# Shaping an antibody against a phage lambda tail fibre

The starting design was an antibody Fv, a pair of heavy-chain and light-chain variable domains, modelled against side tail fibre repeat 2 of the bacteriophage lambda protein Stf.

Target sequence: MAQATIGISADQVTASTSTAAFRLGTIGGYDSPTLGYQEFVYGQANGTITGAGYGVVELTGFDFIMATVTQTAPGTAGYGTRFGAAQAAMADNEYGWFQIYGKGSIRTLASAAKGTRLNSTATGGALDDDGTASSEAITGIVLLTATGGTAATNADAVFSYPSVAETL

Starting design: VH: QVQLVQSGAEVKKPGSSVKVSCKAFGGSITDYRISWVRQAPGQGLEWMGRIDPENGQTNYAQKFQGRVTLIADKSTNTAYMELSSLRSEDTAVYYCAGSPLSTPYDYFAIWGQGTMVTVSS VL: DIQMTQSPSSLSASVGDRVTITCRASQGIDELLAWYQQKPEKAPKSLIYAASTLQSGVPSRFSGSGSGTDFTLTISSLQPEDFATYYCQQYFIRTLTFGGGTKVEIK

Backbone model:
């Protein structure tokens, strides 16, 4: 999966800034010493992004918003739109990198299982595997670990250029 | 502890423009995103738009797009809101309000005292 | 846009009463909700952010709760200085919106 990309540093991966450091839509590659090769898309936050690992969907023009059943729905982001994971908390209009490839973290609701089909939820940036009616499936993300407990949390995952898929 | 102090009340005729200032004291205006919120007599709060004083980036509520201009001058520690093509419905108290850049949250931790703008023939 | 619906629009209460004000969002907003108090002819004052976090200097009789679409501001024992109008505000998306307000009056 080689594309013409720029190399970015560990500090750049997690940076959020009020002024764009890169052209929106730029693909950055980072060779993590522990996770291997990762790719990120440079974008702008629409509204608050609560933290690293929170799932986002692309709107018009490389704006990214925390994914919910409302934001993934047809008429908003909809089928085939890019899904990614934030690398930092971001205020509206801040700029940063969103993971789209490689090992990383994704927020899930409690009790999501390894290797199951993930879907959007009513909770911003969090996925589940419960098949909720009127949510959208998210392809291109697989959990590497199951989540437990009673609260949403970040889980280890593999990203393979995720996108919003069918309404369930 | 930053305080926002606004310019004084204004009386304007329909069709004219108004420019309200909002100066920060006790700290830098660039530590905040500055929003403008208005309140018509006896009515609720209405967000008009926001400016980042460091880089001048703005976002406007759709209702005000094309009529409102937000400006910040970090050298004078002052934000401005200009509203053009005034109508009697624009009679309101106009507040500036600051959202701290220390968090990603766009709530308004500090508020100016308000500026009454009256639009009458 | 996200519509914020407050209820009731007004209420009457006595000093010492427990007061509950609700705010409903037209879509899920997580905990990205703030509450403000406004006294007549004064600017609003921040009470709560992140649905439940008290702003510095706000008395502990104020509390906030809720997540998703339904939120509550509670005043555990109403004091004379608490007679005011209260507003909720979401900051989940770029366009910020307020609730219509709840006026708390002396009974």
């Amino acid at each position: 999966m080689a594309q013409a990309t720029i190399g970015i540093s560990a500090d750049q991966v997690t940076a959020s800034t009020s002024t764009a450091a890169f052209r929106l839509g730029t693909i950055g590659g980072y060779d993590s010493p522990t996770l291997g090769y990762q790719e990120f898309v440079y974008g702008q936050a629409n509204g608050t992004i609560t933290g690293a690992g929170y799932g986002v969907v692309e709107l018009t023009g490389f704006d990214f918003i925390m994914a919910t059943v409302t934001q993934t729905a047809p008429g908003t982001a909809g089928y085939g739109t890019r899904f990614g994971a934030a690398q930092a908390a971001m205020a509206d209009n801040e700029y940063g990198w969103f993971q789209i490839y490689g090992k990383g973290s994704i927020r899930t609701l409690a009790s999501a299982a390894k290797g199951t089909r993930l879907n959007s939820t009513a909770t911003g940036g969090a996925l589940d595997d419960d098949g909720t009616a009127s949510s959208e499936a998210i392809t291109g993300i697989v959990l590497l670990t199951a989540t437990g407990g009673t609260a949403a949390t970040n889980a280890d995952a593999v990203f393979s250029y995720p996108s919003v898929a069918e309404t369930l | 502890q930053v305080q926002l102090v606004q310019s004084g009340a204004e009386v304007k005729k329909p069709g004219s423009s108004v420019k309200v200032s909002c100066k920060a004291f006790g700290g830098s205006i660039t530590d905040y995103r500055i929003s403008w919120v208005r309140q018509a007599p006896g009515q609720g709060l209405e967000w008009m738009g926001r400016i980042d004083p460091e880089n001048g980036q703005t976002n406007y509520a759709q209702k005000f797009q094309g009529r409102v201009t937000l400006i910040a001058d970090k050298s004078t520690n002052t934000a401005y809101m200009e509203l053009s093509s005034l109508r009697s419905e624009d009679t309101a108290v106009y507040y500036c309000a600051g959202s701290p850049l220390s968090t990603p949250y766009d709530y308004f931790a500090i508020w100016g005292q308000g500026t009454m703008v009256t639009v009458s023939s | 846009d996200i519509q914020m619906t407050q209820s009731p629009s007004s209420l009457s209460a006595s000093v010492g009463d427990r007061v509950t004000i609700t705010c409903r969002a037209s879509q899920g907003i997580d905990e990205l909700l703030a509450w403000y108090q406004q006294k007549p002819e004064k600017a609003p004052k921040s009470l709560i952010y992140a649905a439940s976090t008290l702003q510095s200097g706000v008395p502990s009789r104020f509390s906030g709760s809720g997540s998703g679409t339904d939120f509550t501001l509670t005043i555990s024992s109403l004091q004379p200085e608490d007679f005011a109008t209260y507003y909720c505000q979401q900051y989940f998306i770029r366009t910020l919106t307020f609730g219509g307000g709840t006026k708390v009056e002396i009974k």

With residues numbered sequentially along each chain, the antibody sat mainly over the target loops around Thr48 and Asp92. Heavy-chain Arg50 and light-chain Arg94 formed salt bridges with target Asp92, while the backbones of heavy-chain Pro104 and light-chain Tyr91 hydrogen-bonded to target Thr48. Light-chain Phe92 lay against target Met66, Thr68 and Gly124.

All structures and binding changes here were computed, not measured. Each candidate was built on, and compared with, the best design so far: the baseline.

## The rim near target Ser18

The first candidate carried heavy-chain Leu101Arg, at a CDR-H3 position with no stable target contact. The predicted outcome was a gain in binding, and it became the baseline. The arginine only grazed target Ser18, so the contacts did not explain the gain.

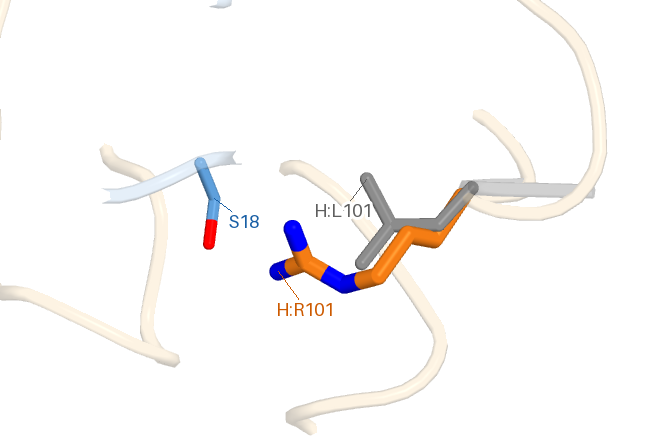
Heavy-chain Leu101Arg near target Ser18, with the old side chain gray, the new one orange and the target blue. Only one of the repeated predictions is pictured each time, with dashes for its possible hydrogen bonds; only those that persist from model to model count as bonds in the text.

## The light-chain loops and their heavy-chain neighbours

Next, heavy-chain Pro104Ile came with light-chain Gly28Ala and Arg94His. Besides bonding to target Thr48, Pro104 had rested on Met90 and Ala91; Gly28 had brushed target Ala122, and Arg94 had paired with target Asp63 and Asp92. Predicted engagement waned sharply. No reliable pose emerged, though histidine, shorter and mostly neutral, would be an unlikely substitute in those salt bridges.

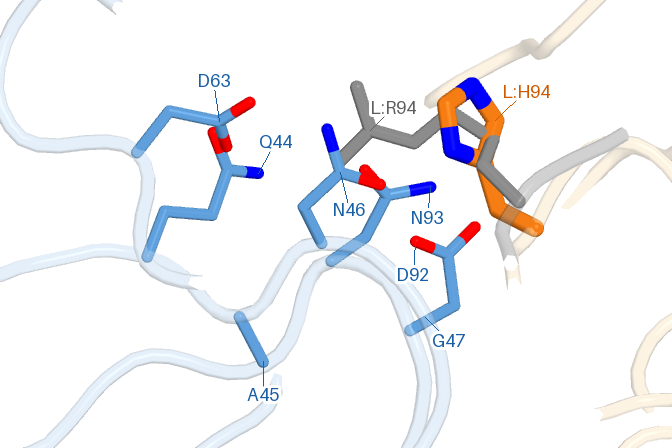
Light-chain Arg94His, overlaid on the earlier pose, with target Asn46, Asp63, Asp92 and Asn93.

Light-chain Leu32Phe, Tyr91Met and Phe92Ser changed residues touching target Thr48, along with the ring lying on target Met66. The modelled grip loosened greatly. Phe32 reached target Thr48 and Met66, but Met91 and Ser92 made only glancing contact. The new ring apparently could not make up for those removed.

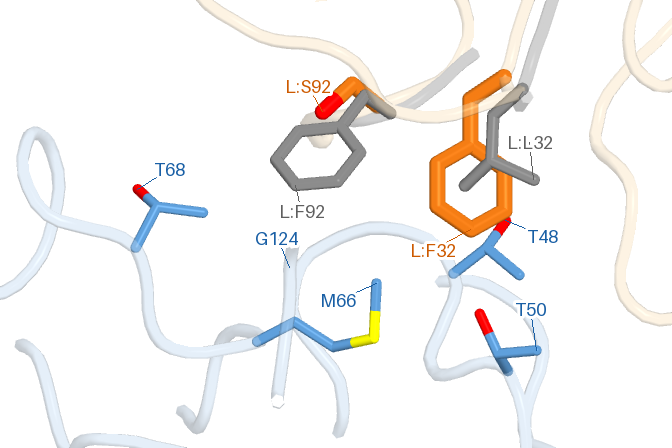
Light-chain Phe92Ser and Leu32Phe with target Thr48, Thr50, Met66, Thr68 and Gly124.

Light-chain Leu32Ile, Tyr91Asp and Arg94Leu again altered the partners of target Thr48, plus the arginine facing target Asp63 and Asp92. This binder was predicted to underperform the baseline badly. It could not be placed with confidence; removing a positive charge and adding a negative one probably suited this acidic patch poorly.

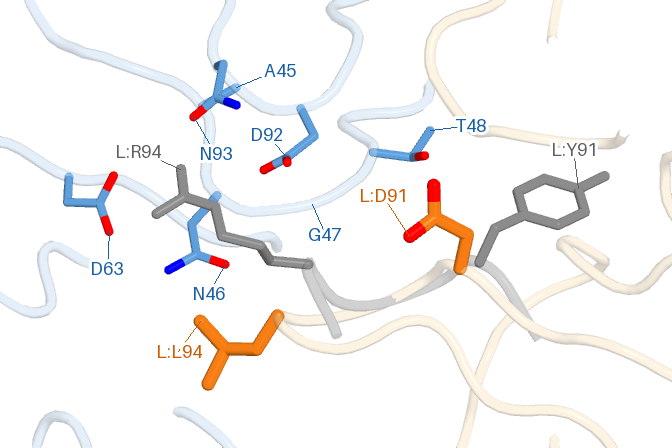
Light-chain Arg94Leu and Tyr91Asp, overlaid on the earlier pose, with target Thr48, Asp63 and Asp92.

Heavy-chain Asp52Thr and Gln57Leu were tried with light-chain Asp30Leu. Asp52 had skimmed target Ser18, Gln57 had hydrogen-bonded to target Gln44, Asn93 and Tyr95, and Asp30 to the backbone of target Gly124. The mutations rendered the binder far less potent in the prediction. The pose was uncertain, but leucine side chains cannot form hydrogen bonds, which may have mattered.

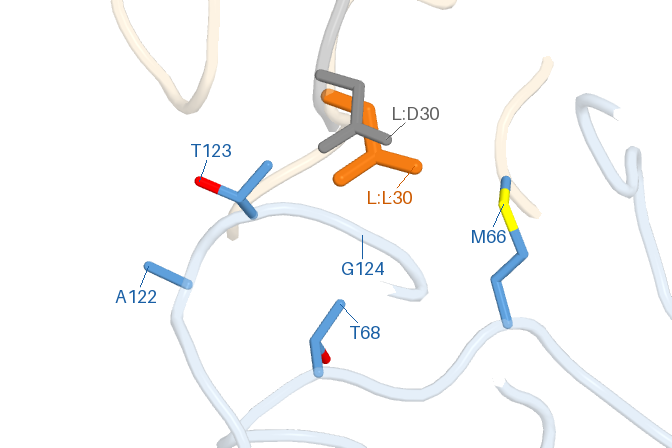
Light-chain Asp30Leu with target Met66, Thr68, Thr123 and Gly124.

Heavy-chain Arg33Trp replaced a residue just reaching target Ala91, while light-chain Tyr91Gln and Phe92Ser replaced the aromatics at target Thr48 and Met66. The computed result was a large loss of binding. With no dependable pose, either the lost light-chain rings or the bulky tryptophan could have been responsible.

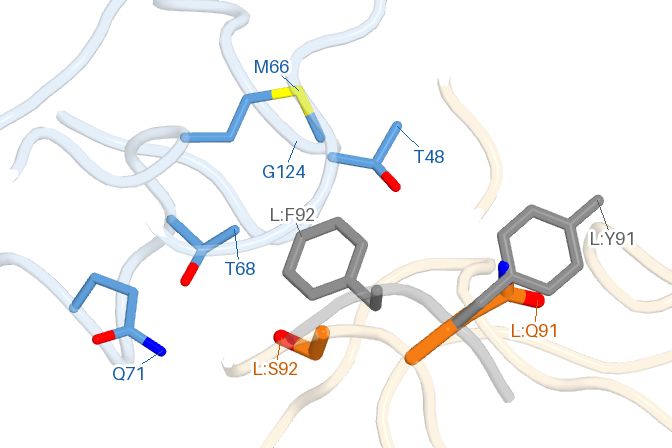
Light-chain Phe92Ser and Tyr91Gln with target Thr48, Met66, Thr68 and Gly124.

Heavy-chain Asn59Thr and Thr103Ala accompanied light-chain Arg94Thr. Asn59 had hydrogen-bonded to target Asn93, Thr103 had brushed target Ala91, and Arg94 had held the acidic patch. Modelled engagement fell steeply. None of the new residues kept a steady contact, the antibody shifted, and heavy-chain Arg50 no longer pressed against target Asp92. Losing Arg94 plausibly removed an anchor, although it was not changed alone.

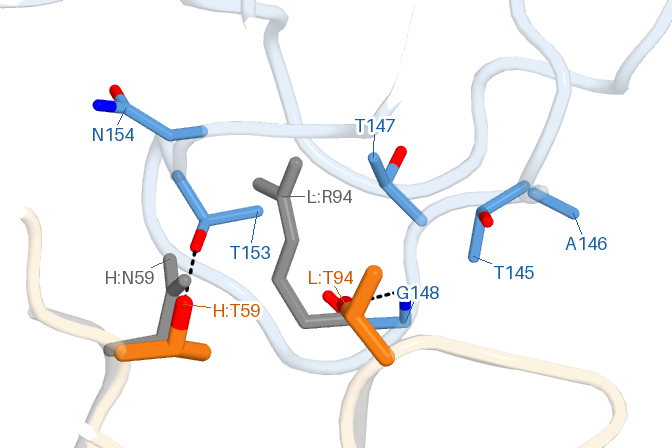
Light-chain Arg94Thr and heavy-chain Asn59Thr, with the old binder overlaid on the candidate's pose near target Thr145, Thr147 and Asn154.

Another candidate combined heavy-chain Tyr105Gln with light-chain Phe92Thr and Ile93Asn. Tyr105 had leaned on target Thr48, Phe92 had covered the Met66 patch, and Ile93 had lightly touched target Gly47, Ile65 and Gln71. The predicted grip slackened markedly. The replacements only skimmed the surface, and light-chain Tyr91 lost its bond to target Thr48, though light-chain Asp30 settled against target Gly124. Smaller polar side chains probably filled this space less well.

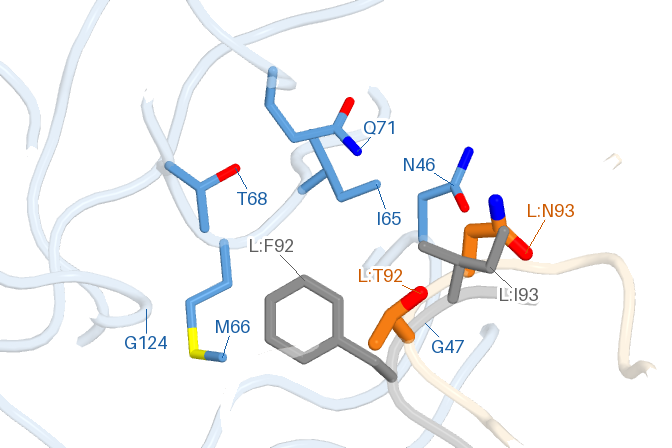
Light-chain Phe92Thr and Ile93Asn with target Asn46, Gly47, Ile65, Met66 and Thr68.

## CDR-H2 and CDR-L3

Heavy-chain Glu54Asp was combined with light-chain Tyr91Phe and Thr95Pro. Glu54 had grazed target Ser18, Tyr91 had bonded through its backbone to target Thr48, and Thr95 had no lasting contact. This binder was predicted to outbind the baseline, and all three mutations were carried forward.

The shorter Asp54 hydrogen-bonded to target Ser18, and Phe91 kept the backbone bond, which needs no hydroxyl. Pro95 stayed off the target, while light-chain Arg94 gave up its bond to target Ala45 and its packing against Asn46. The new hydrogen bond or a stiffer loop may have helped, but their effects could not be separated.

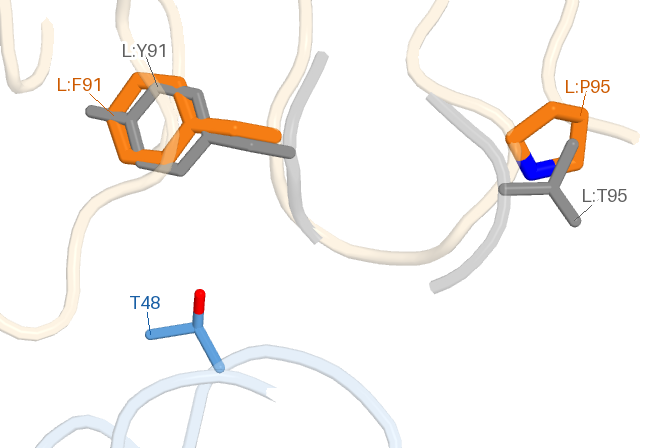
Light-chain Tyr91Phe and Thr95Pro with target Thr48.

Light-chain Ile93Pro, tried alone, replaced a side chain now resting on target Ile65. It left the binder much less potent by prediction. The antibody adopted a different pose, with Pro93 against target Ser134. Proline restricts the backbone and may have distorted the loop between light-chain Phe92 and Arg94.

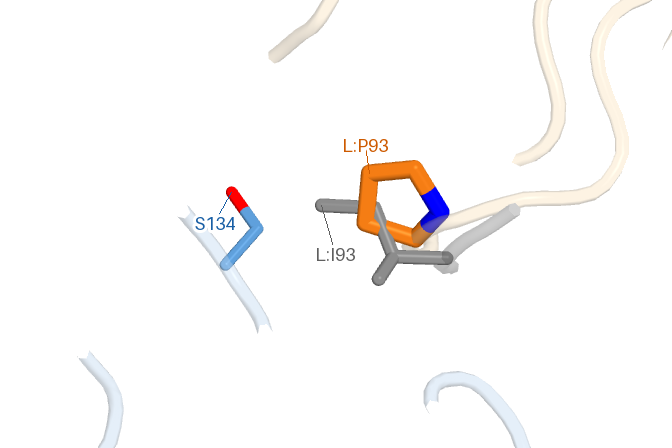
Light-chain Ile93Pro, with the old binder overlaid on the candidate's pose near target Ser134.

## CDR-H3 and the surrounding loops

Heavy-chain Gln57Lys, Ser99Asp and Tyr105Leu came next. Gln57 had lain against target Asn93 and Tyr105 against target Thr48, while Ser99 had no regular partner. The expected outcome was a severe loss of binding. No trustworthy pose was available to show why.

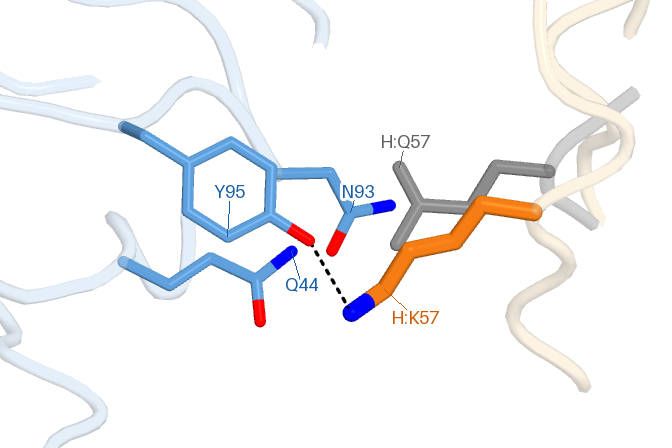
Heavy-chain Gln57Lys with target Gln44, Asn93 and Tyr95.

Heavy-chain Gln57Lys and Tyr105Leu were then paired with heavy-chain Asp106Thr, which removed a negative charge close to target Asp92. Predicted engagement waned. Lys57 stayed on target Asn93 and hydrogen-bonded to Tyr95, Thr106 brushed target Thr48 and Ala91, and heavy-chain Arg33 gained a salt bridge with target Glu94. However, Leu105 found no steady partner and heavy-chain Pro104 lost its hold on target Thr48, which perhaps outweighed those additions.

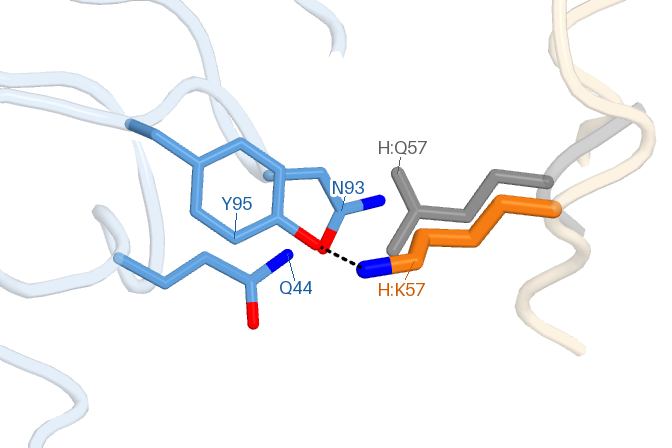
Heavy-chain Gln57Lys beside target Gln44, Asn93 and Tyr95.

Heavy-chain Arg50Tyr, Asn55Val and Tyr105Gly changed, respectively, a salt-bridge partner of target Asp92, a hydrogen-bond partner of the Ser18 backbone, and the ring on Thr48. The computed grip loosened. The pose shifted and the new residues made only faint contact. Heavy-chain Arg33 and Asp52 gained interactions, but heavy-chain Asp54, Gln57 and Pro104 lost some. The missing Arg50 salt bridge was one likely cost.

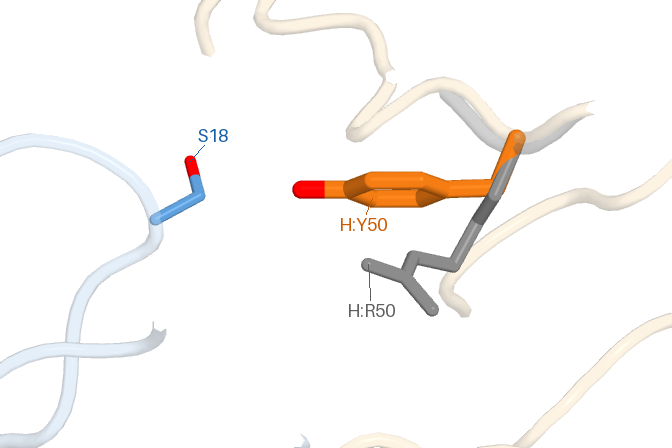
Heavy-chain Arg50Tyr, with the old binder overlaid on the candidate's pose near target Ser18.

Heavy-chain Gln57Lys was also tried with light-chain Asp30Ala and Leu32Asp. The original residues had contacted target Asn93, the Gly124 backbone and Thr48, respectively. This binder was predicted to fall far short of the baseline. Its pose was unresolved, but deleting a hydrogen-bonding group and putting charge at a packing position could both have hurt.

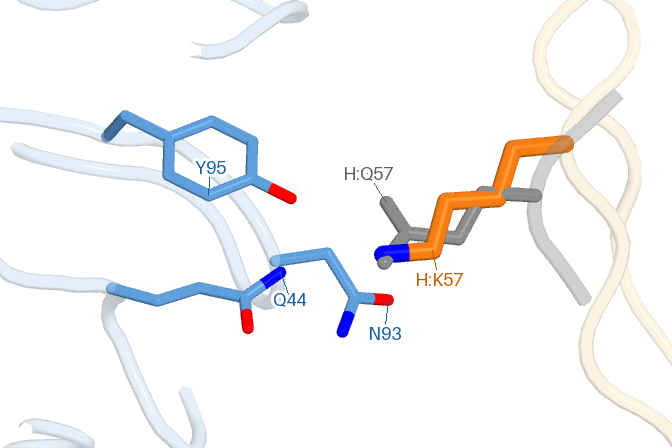
Heavy-chain Gln57Lys shown with target Gln44, Asn93 and Tyr95.

Heavy-chain Thr103Asp, Tyr105Leu and Asp106Thr all fell within CDR-H3. Thr103 had grazed target Ala91, Tyr105 had rested on target Thr48, and Asp106 had sat near the like-charged target Asp92. The mutations rendered the binder more potent in the prediction and were kept.

Leu105 now lay against target Thr50, while Asp103 and Thr106 had no steady contacts. Light-chain Gln27 engaged target Thr70 and Gln71, light-chain Asp30 traded its bond to target Gly124 for one to Thr50, and heavy-chain Pro104 released target Thr48. Relief of charge repulsion may have contributed, but it was not sufficient: the same Tyr105Leu and Asp106Thr had lost ground when accompanied by Gln57Lys instead of Thr103Asp.

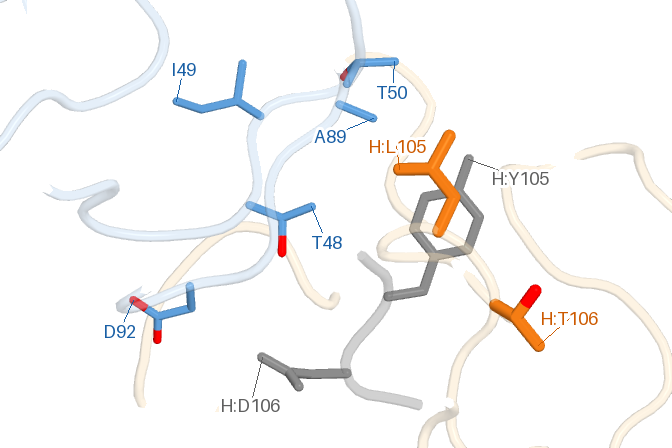
Heavy-chain Tyr105Leu and Asp106Thr with target Thr48, Ile49, Thr50, Ala89 and Asp92.

## The whole interface

That candidate was the best overall, with a confidently modelled interface and far better predicted binding than the start. It carried heavy-chain Glu54Asp, Leu101Arg, Thr103Asp, Tyr105Leu and Asp106Thr, plus light-chain Tyr91Phe and Thr95Pro.

Final design: VH: QVQLVQSGAEVKKPGSSVKVSCKAFGGSITDYRISWVRQAPGQGLEWMGRIDPDNGQTNYAQKFQGRVTLIADKSTNTAYMELSSLRSEDTAVYYCAGSPRSDPLTYFAIWGQGTMVTVSS VL: DIQMTQSPSSLSASVGDRVTITCRASQGIDELLAWYQQKPEKAPKSLIYAASTLQSGVPSRFSGSGSGTDFTLTISSLQPEDFATYYCQQFFIRPLTFGGGTKVEIK

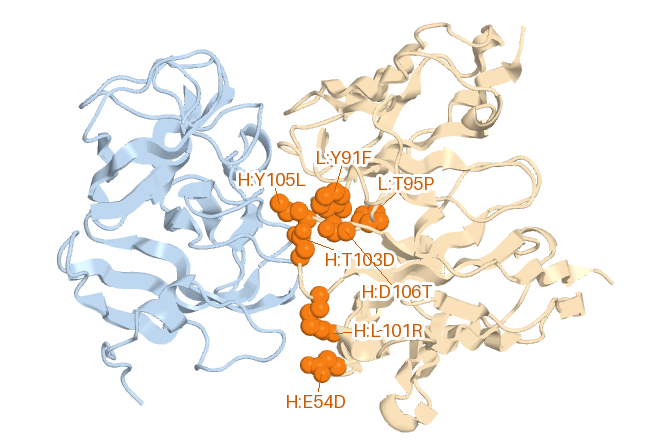
The final complex, with the target pale blue, the binder pale orange and side chains that differ from the start as orange spheres.

Most mutations came in groups, so lessons about single positions remain inferences. The predictions favored arginines at heavy-chain 50 and light-chain 94, facing target Asp92. Across target Thr48, Ile65 and Met66, they favored hydrophobic light-chain residues: leucine at 32, aromatic rings at 91 and 92, and isoleucine at 93. Around that core they favored polar side chains, with heavy-chain Asp54 and Asn55 at target Ser18, heavy-chain Gln57 at target Asn93, and light-chain Asp30 at target Thr50. In the heavy-chain CDR-H3, Leu105 and a neutral Thr106 were favored together with Asp103.

The predictions argued against replacing either anchoring arginine, shrinking light-chain Phe92 to a small polar residue, or putting proline at light-chain 93. Every combination with lysine or leucine at heavy-chain 57 was also disfavored.